A tryptophan on one of the target's strands lay against both helices of the starting minibinder, near the middle of the binding site. The target was an outer membrane protein assembly factor BamE domain-containing protein, and the site also took in its N-terminal helix and the edge of its sheet. All structures and changes in binding described here came from computation, not from experiment.

Target sequence: MIGSMKTLFMAVVMTAMVGCATVGKDFATHNVDQIQIGETTRADIQEMFGEPWRTGIEDGKRTWTYGKYKWSAFGDAETTDLVVRFNQDGTVSSYVYNTTE

Starting binder, 91 residues: NHNKKKLVKKLKKIIKIIRIIKKILAKIIPKLAQKLIIEYREKNYRKQGKKGGKYHNPIPEEVQLLPKLLVLLFIILNIIELIMVIIIENQ

Predicted starting complex, target first:
């Protein structure tokens, strides 16, 4: 009885922990509407959203990614992210904002 | 008696194997889920246009399927382990 009850308790706890995952960080999604392509600078983006979660290069252009990605085995994934692409002069070339809601 | 002790020994060996597999799955499942979702989003933003855009885009079920199946396997392994522990307790 004690061994099986302990096994059941551990199984429930481990399943809850294994079945959920969150990566990234909340960011100021209300500021996305303020981005002006060709005018907003990289410094402006950092002021609006803080440090990016990831940085990279796509087609020779610097990219900054802000994102929060939440997954659960027991429901649909809940994600929100913003990818900003910059021109060589440091202005925004384009951006993509995706959200599951 | 000898038959009961032999059964308990075999069940304890199987339980140890199950616990090792569960530990491996517990490390893999959340990492795989994160990787698949993030890779899906990265592929998508490269296809989306050059101008600014806001998109409401759910993660497809097929992207989430493999991690969910591994969680189902993890649950099945827990049930099997529990049954074996109960059998041992009733010897």
């Amino acid at each position: 009885m004690i061994g099986s009850m302990k096994t059941l308790f551990m199984a429930v706890v481990m399943t809850a922990m294994v079945g959920c995952a969150t990566v990234g960080k909340d960011f100021a999604t209300h500021n996305v509407d303020q981005i002006q392509i060709g005018e907003t600078t990289r410094a402006d983006i950092q002021e609006m959203f803080g440090e990016p979660w990831r940085t990279g290069i796509e087609d020779g252009k610097r990219t900054w990614t802000y994102g929060k990605y939440k997954w659960s085995a027991f429901g649909d994934a809940e994600t929100t992210d913003l990818v900003v692409r910059f021109n060589q002069d440091g202005t925004v070339s384009s951006y993509v904002y995706n959200t599951t809601e | 008696n000898h038959n009961k002790k032999k059964l308990v020994k075999k069940l304890k060996k199987i339980i140890k194997i199950i616990r090792i597999i569960k530990k491996i799955l517990a490390k893999i499942i959340p990492k795989l889920a994160q990787k698949l979702i993030i890779e899906y989003r990265e592929k998508n933003y490269r296809k989306q246009g050059k101008k600014g855009g806001k998109y409401h885009n759910p993660i497809p079920e097929e992207v989430q399927l493999l991690p969910k199946l591994l969680v189902l396997l993890f649950i099945i392994l827990n049930i099997i382990e529990l049954i074996m522990v109960i059998i041992i307790e009733n010897q």

That tryptophan was the target's W71. The binder's first helix crossed the target's sheet, a short binder strand paired with target residues Y95 to T99, and the second helix ran along the target's N-terminal helix. Edits always name binder residues. Each variant was built on the current lead, initially the starting design, and compared with it.

In Q64R+V71M, both edits fell in the second helix, where Q64 had touched the target's W71 and A77, and V71 its A73. Predicted binding was unchanged. R64 gave up its old contacts for a salt bridge to target D76 and a hydrogen bond to the G75 backbone, while M71 reached target T15, V18, G19 and F74 as well. The gains may simply have offset the losses.

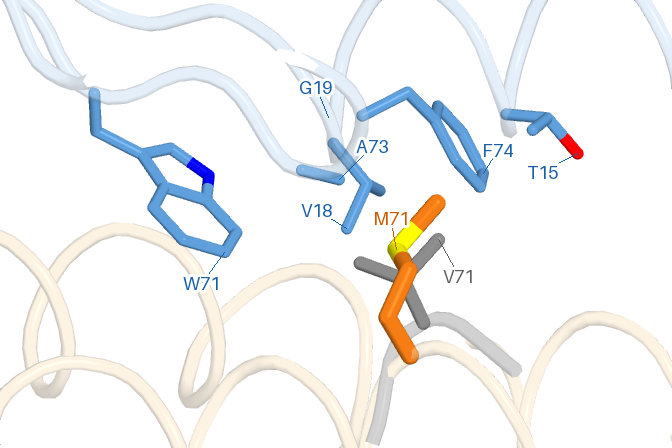
V71M with target T15, V18, G19, W71, A73 and F74, showing the old side chain in gray, the new one in orange and target residues in blue. Dashes in these pictures mark polar contacts in a single prediction; some don't hold up in repeat predictions, and the text doesn't count them.

K10I+E62K changed a residue in each helix, neither in steady contact with the target. Predicted affinity stayed about the same. The replacements made no lasting contact either, which probably explains why even a charge reversal was tolerated.

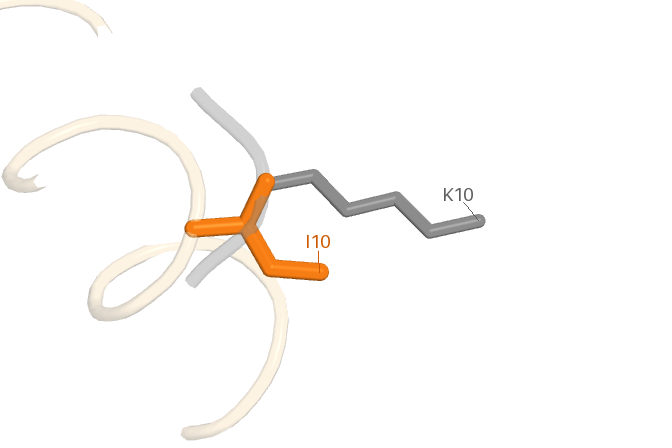
K10I, with no target residue near enough to be drawn.

P30K+H56P replaced a first-helix proline that grazed target V18, C20 and A21, and a strand histidine that rested against target T99. The modelled interaction held level. K30 hydrogen-bonded to the backbone of target M17 and C20, and P56 lay against target E101. Backbone bonds along the binder's strand were rearranged, apparently without net benefit.

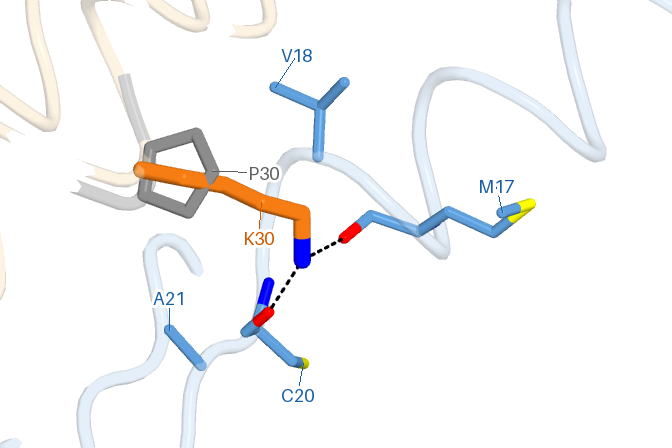
P30K with target M17, V18, C20 and A21.

Before N57K+E89A, N57 had paired through its backbone with target T99, and E89 had hydrogen-bonded to target M1, G3 and S4. The variant left predicted binding unchanged. K57 kept the pairing, which needs no particular side chain, while A89 lost hold of the target. Bonds to an exposed chain end may have been worth little, since water competes for them.

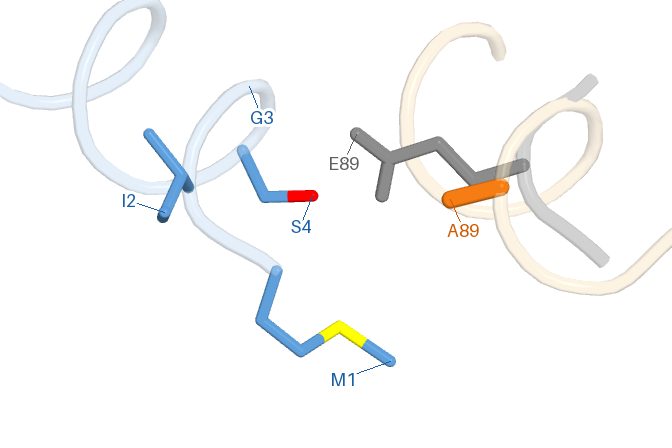
E89A with target M1, I2, G3 and S4.

I29V+R41Y altered the first helix, where I29 sat against target V18 and W71, and R41 hydrogen-bonded to target T79 and touched N98. There was no appreciable change in predicted affinity. V29 retained its hydrophobic partners, and Y41 preserved the arginine's contacts while adding target D81. Each replacement seemed able to do its predecessor's job.

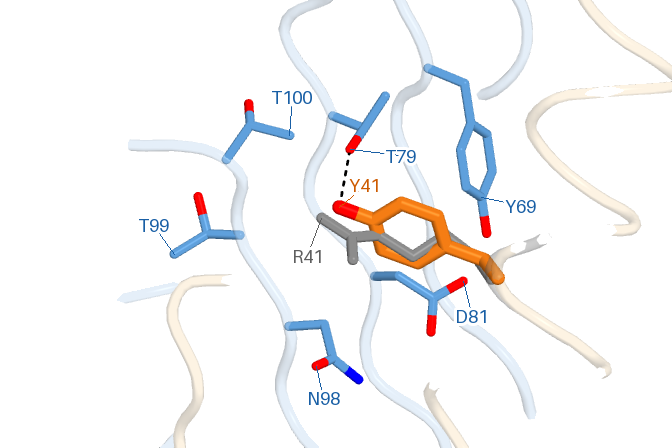
R41Y with target Y69, T79, D81, N98, T99 and T100.

I29M+G53W changed the same isoleucine along with the loop glycine whose backbone bonded to target Y95 and Y97. Predicted binding was reduced. M29 kept target V18 but lost W71, and the binder's new tryptophan kept the backbone bonds without gaining any packing. The lost contact could have been responsible, as could a bulky residue where the loop needed glycine's flexibility.

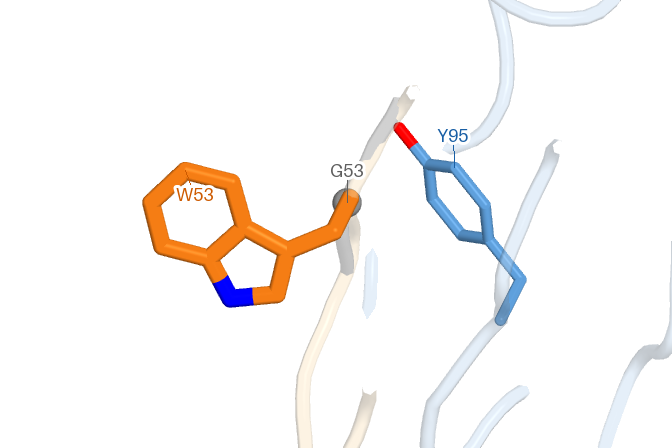
G53W with target Y95.

P30V+K54Y combined another edit of the lightly engaged proline with one in the strand, where K54 touched target V32 and Y97 and formed a salt bridge with D33. The modelled interaction got weaker. V30 only skimmed the target, and Y54 retained Y97 alone. Losing the charge pair was a plausible cause, although the valine's effect was not separated from it.

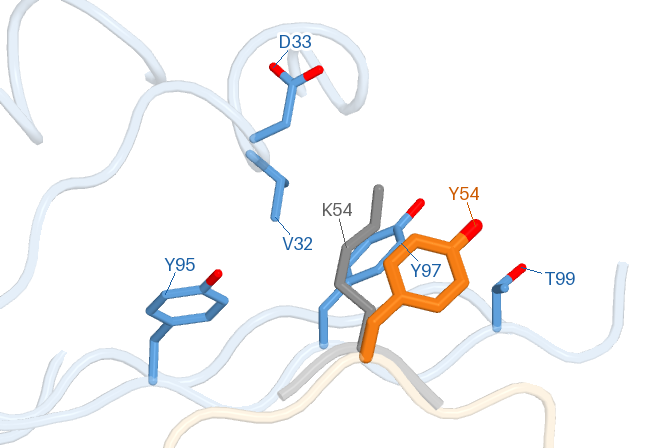
K54Y with target V32, D33, Y95, Y97 and T99.

I29W+Y45F enlarged the isoleucine beside target V18 and W71 and removed the hydroxyl from Y45, which touched target V83 and V96 and had a hydrogen bond to R85 involving backbone. Predicted affinity decreased sharply. W29 spread across target V18 to A21 and W71, while F45 kept its packing but not the hydrogen bond. Nearby, binder Q34 lost target A21. The large ring may have crowded the first helix, but the contacts did not account for so big a drop.

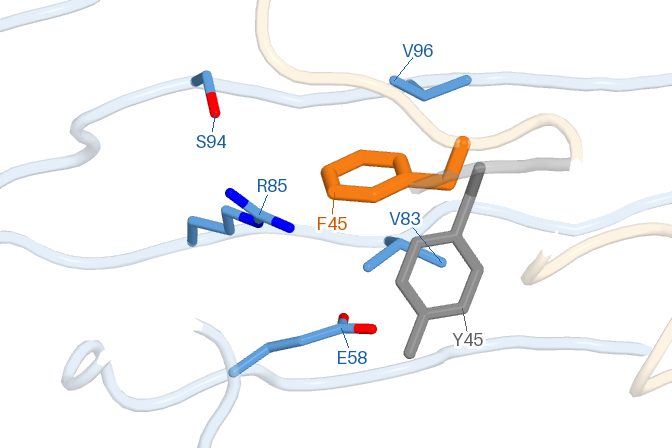
Y45F with target E58, V83, R85, S94 and V96.

E61D shortened an acidic residue of the second helix that sat close to the target's equally acidic D76. Predicted binding was unchanged. D61 remained near D76, so any repulsion presumably persisted.

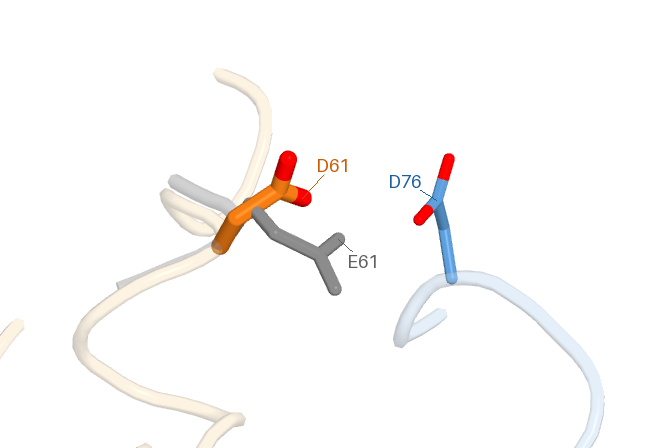
E61D with target D76.

H56K+N57Q edited neighbors in the strand, H56 lying against target T99 and N57 pairing with its backbone. Predicted binding improved, and this variant became the current lead. K56 lay along target E101 and hydrogen-bonded to its backbone, while Q57 maintained the pairing. A long, positive side chain plausibly suited the target's acidic C-terminus. However, H56 had made the same bond in E61D without benefit, so that bond alone was an unlikely explanation, and neither edit could be credited separately.

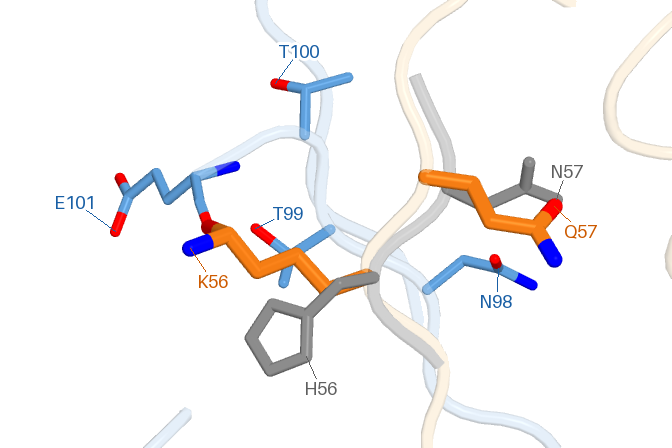
H56K+N57Q with target N98, T99, T100 and E101.

P30Y+R46H changed the proline near target V18 and A21, and an arginine that formed a salt bridge with target E58 in the current lead. Predicted affinity decreased. Y30 settled against target A21, and H46 still touched E58, but through a hydrogen bond. A mostly neutral histidine was probably a poorer partner for the carboxylate, though the tyrosine may also have contributed.

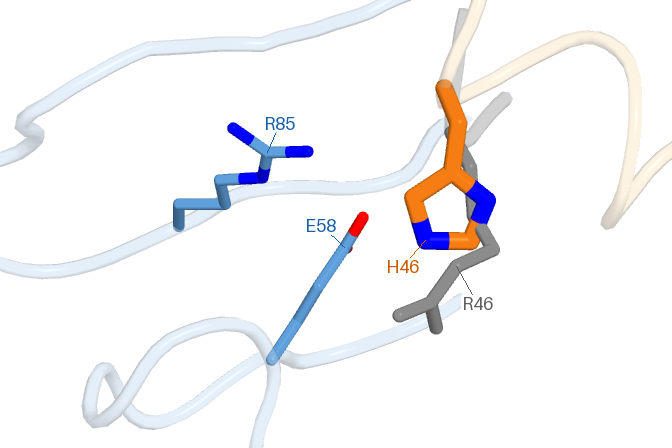
R46H with target E58 and R85.

E81D trimmed a second-helix glutamate that leaned on target T7. The modelled interaction was about as strong as before. D81 hardly reached the threonine, suggesting that this peripheral contact mattered little.

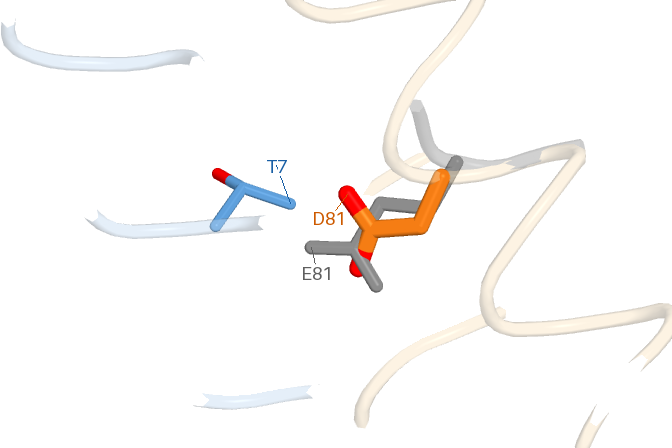
E81D with target T7.

In A26G+G52Y, the first-helix alanine had only brushed target V18, and the loop glycine target Y95 and V96. The result was a reduction in predicted binding. G26 stayed marginal, whereas Y52 packed against the target's I37 and Y95. That added contact may have been outweighed by shape, since glycine tends to destabilize a helix and tyrosine restricts a turn.

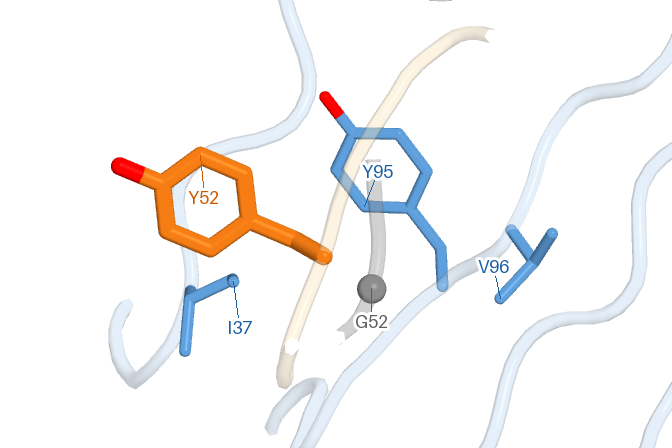
G52Y with target I37, Y95 and V96.

G49W put a large ring at the end of the first helix, where the glycine had a backbone hydrogen bond to target S94. Predicted affinity did not shift appreciably. W49 covered target R85, S94, Y95 and V96 but lost the bond. There was evidently room for bulk, though covering this surface brought no net reward.

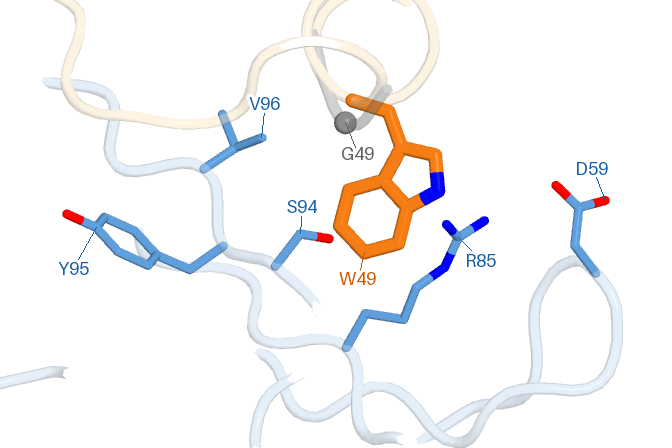
G49W with target D59, R85, S94, Y95 and V96.

Q34I replaced a first-helix glutamine that lay against target A21 and V23. The modelled interaction got stronger, and the edit was carried forward into the current lead. I34 kept both neighbors and also reached target Y69. As a lone edit it could take the credit, most likely because a hydrophobic side chain suited this nonpolar patch better than an amide.

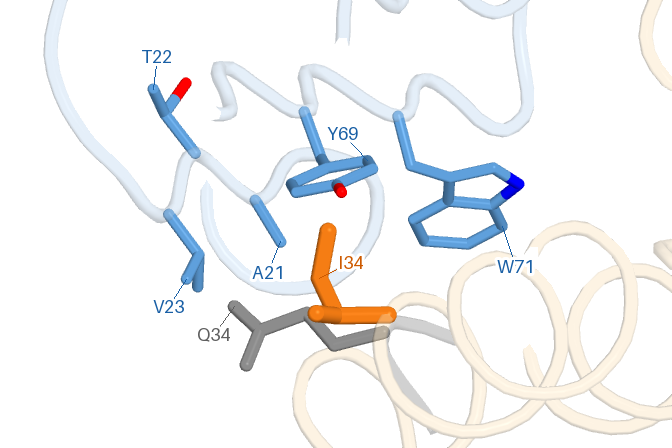
Q34I with target A21, T22, V23, Y69 and W71.

I34M exchanged that isoleucine, bedded against target A21, V23 and Y69, for a more flexible residue. Predicted binding was unchanged, so I34 stayed. M34 extended to target T22, K70 and W71 too, while binder R41 lost a salt bridge to target D81. Hydrophobic character seemed to matter more here than exact shape or reach.

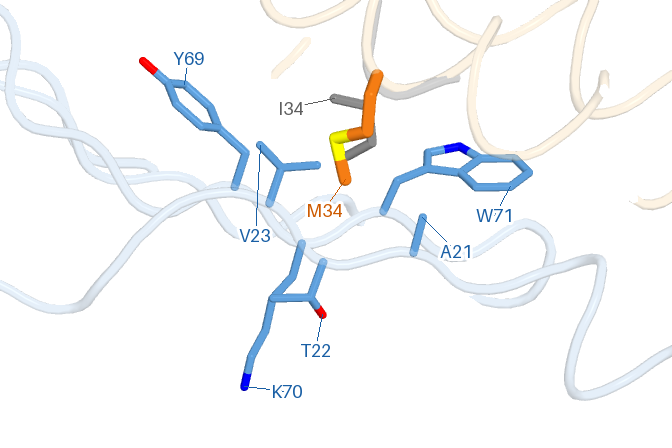
I34M with target A21, T22, V23, Y69, K70 and W71.

I29A+Y55D shrank the isoleucine against target V18 and W71, and replaced a strand tyrosine that touched target V96 and paired with Y97 and T99. A decrease in predicted affinity followed. A29 scarcely reached its partners, and D55 kept the backbone pairing but lost V96. Both edits removed hydrophobic packing, so either could have been the cause.

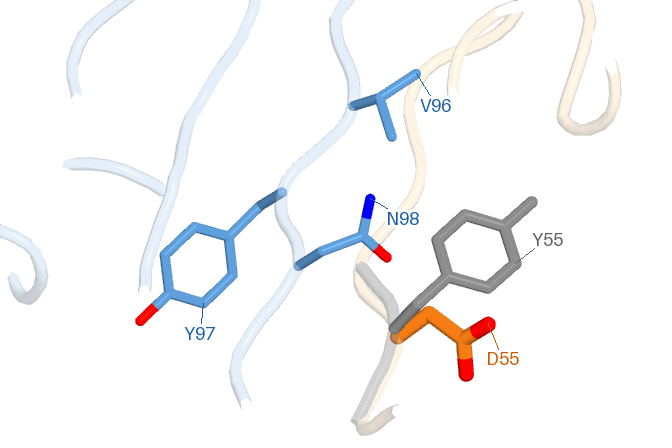
Y55D with target V96, Y97 and N98.

I38Q+I75A replaced an isoleucine in each helix, I38 resting on target W53 and Y69, and I75 on target T15. Predicted binding was reduced. Q38 held only Y69, and A75 had no steady partner. Lost nonpolar contact was again the likely reason, with each edit's share unknown.

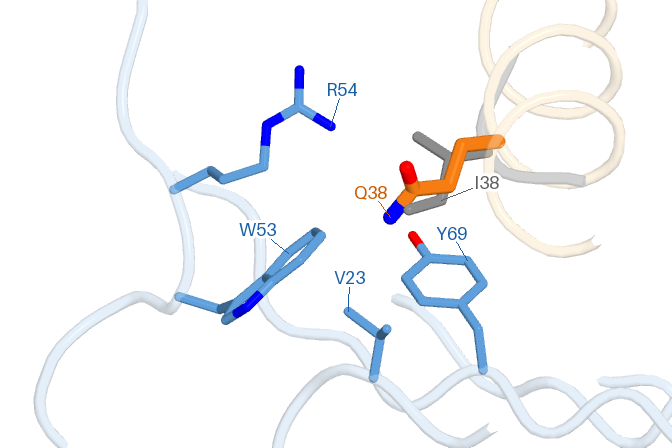
I38Q with target V23, W53, R54 and Y69.

The best design overall carried Q34I+H56K+N57Q. Its predicted binding was greatly improved over the start, and its interface was modelled with confidence.

Final binder: NHNKKKLVKKLKKIIKIIRIIKKILAKIIPKLAIKLIIEYREKNYRKQGKKGGKYKQPIPEEVQLLPKLLVLLFIILNIIELIMVIIIENQ

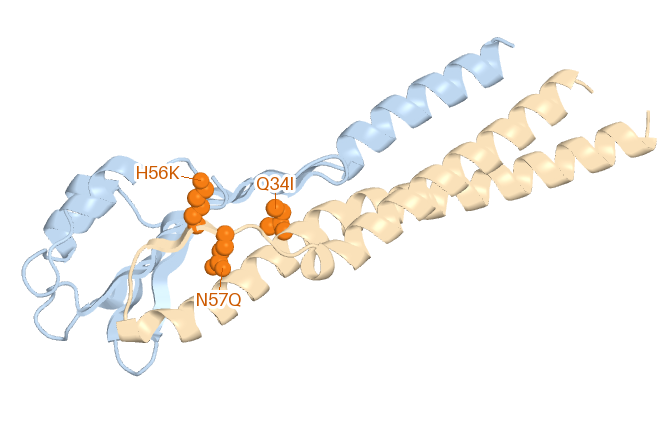
The whole final complex, with the target in pale blue, the binder in pale orange and side chains that differ from the start as orange spheres.

The predictions favored a binder whose first helix laid medium-sized hydrophobic side chains over target V18, A21, V23, W53, Y69 and W71. The clearest evidence was at binder position 34, where isoleucine beat glutamine and methionine did about as well. At position 29, isoleucine or valine fitted, while variants with alanine, methionine or tryptophan all had lower predicted affinity. I38 and, on the second helix, I75 also appeared worth keeping, although these inferences rested on paired edits.

Along the target's sheet edge, the predictions favored backbone pairing with Y95, Y97 and T99, supported by binder Y55 against target V96 and by the K56 and Q57 combination near the target's C-terminus. They also favored keeping binder R46 and K54 positive opposite target E58 and D33, and retaining Y45. Binder positions 10, 61, 62, 81 and 89 tolerated the changes tried. The edits to avoid, on this computed evidence, were those that stripped hydrophobic packing, removed the salt bridges at positions 46 and 54, or put large aromatic rings at position 29 or in place of loop glycines 52 and 53. Merely touching more of the target was no reliable route to stronger predicted binding.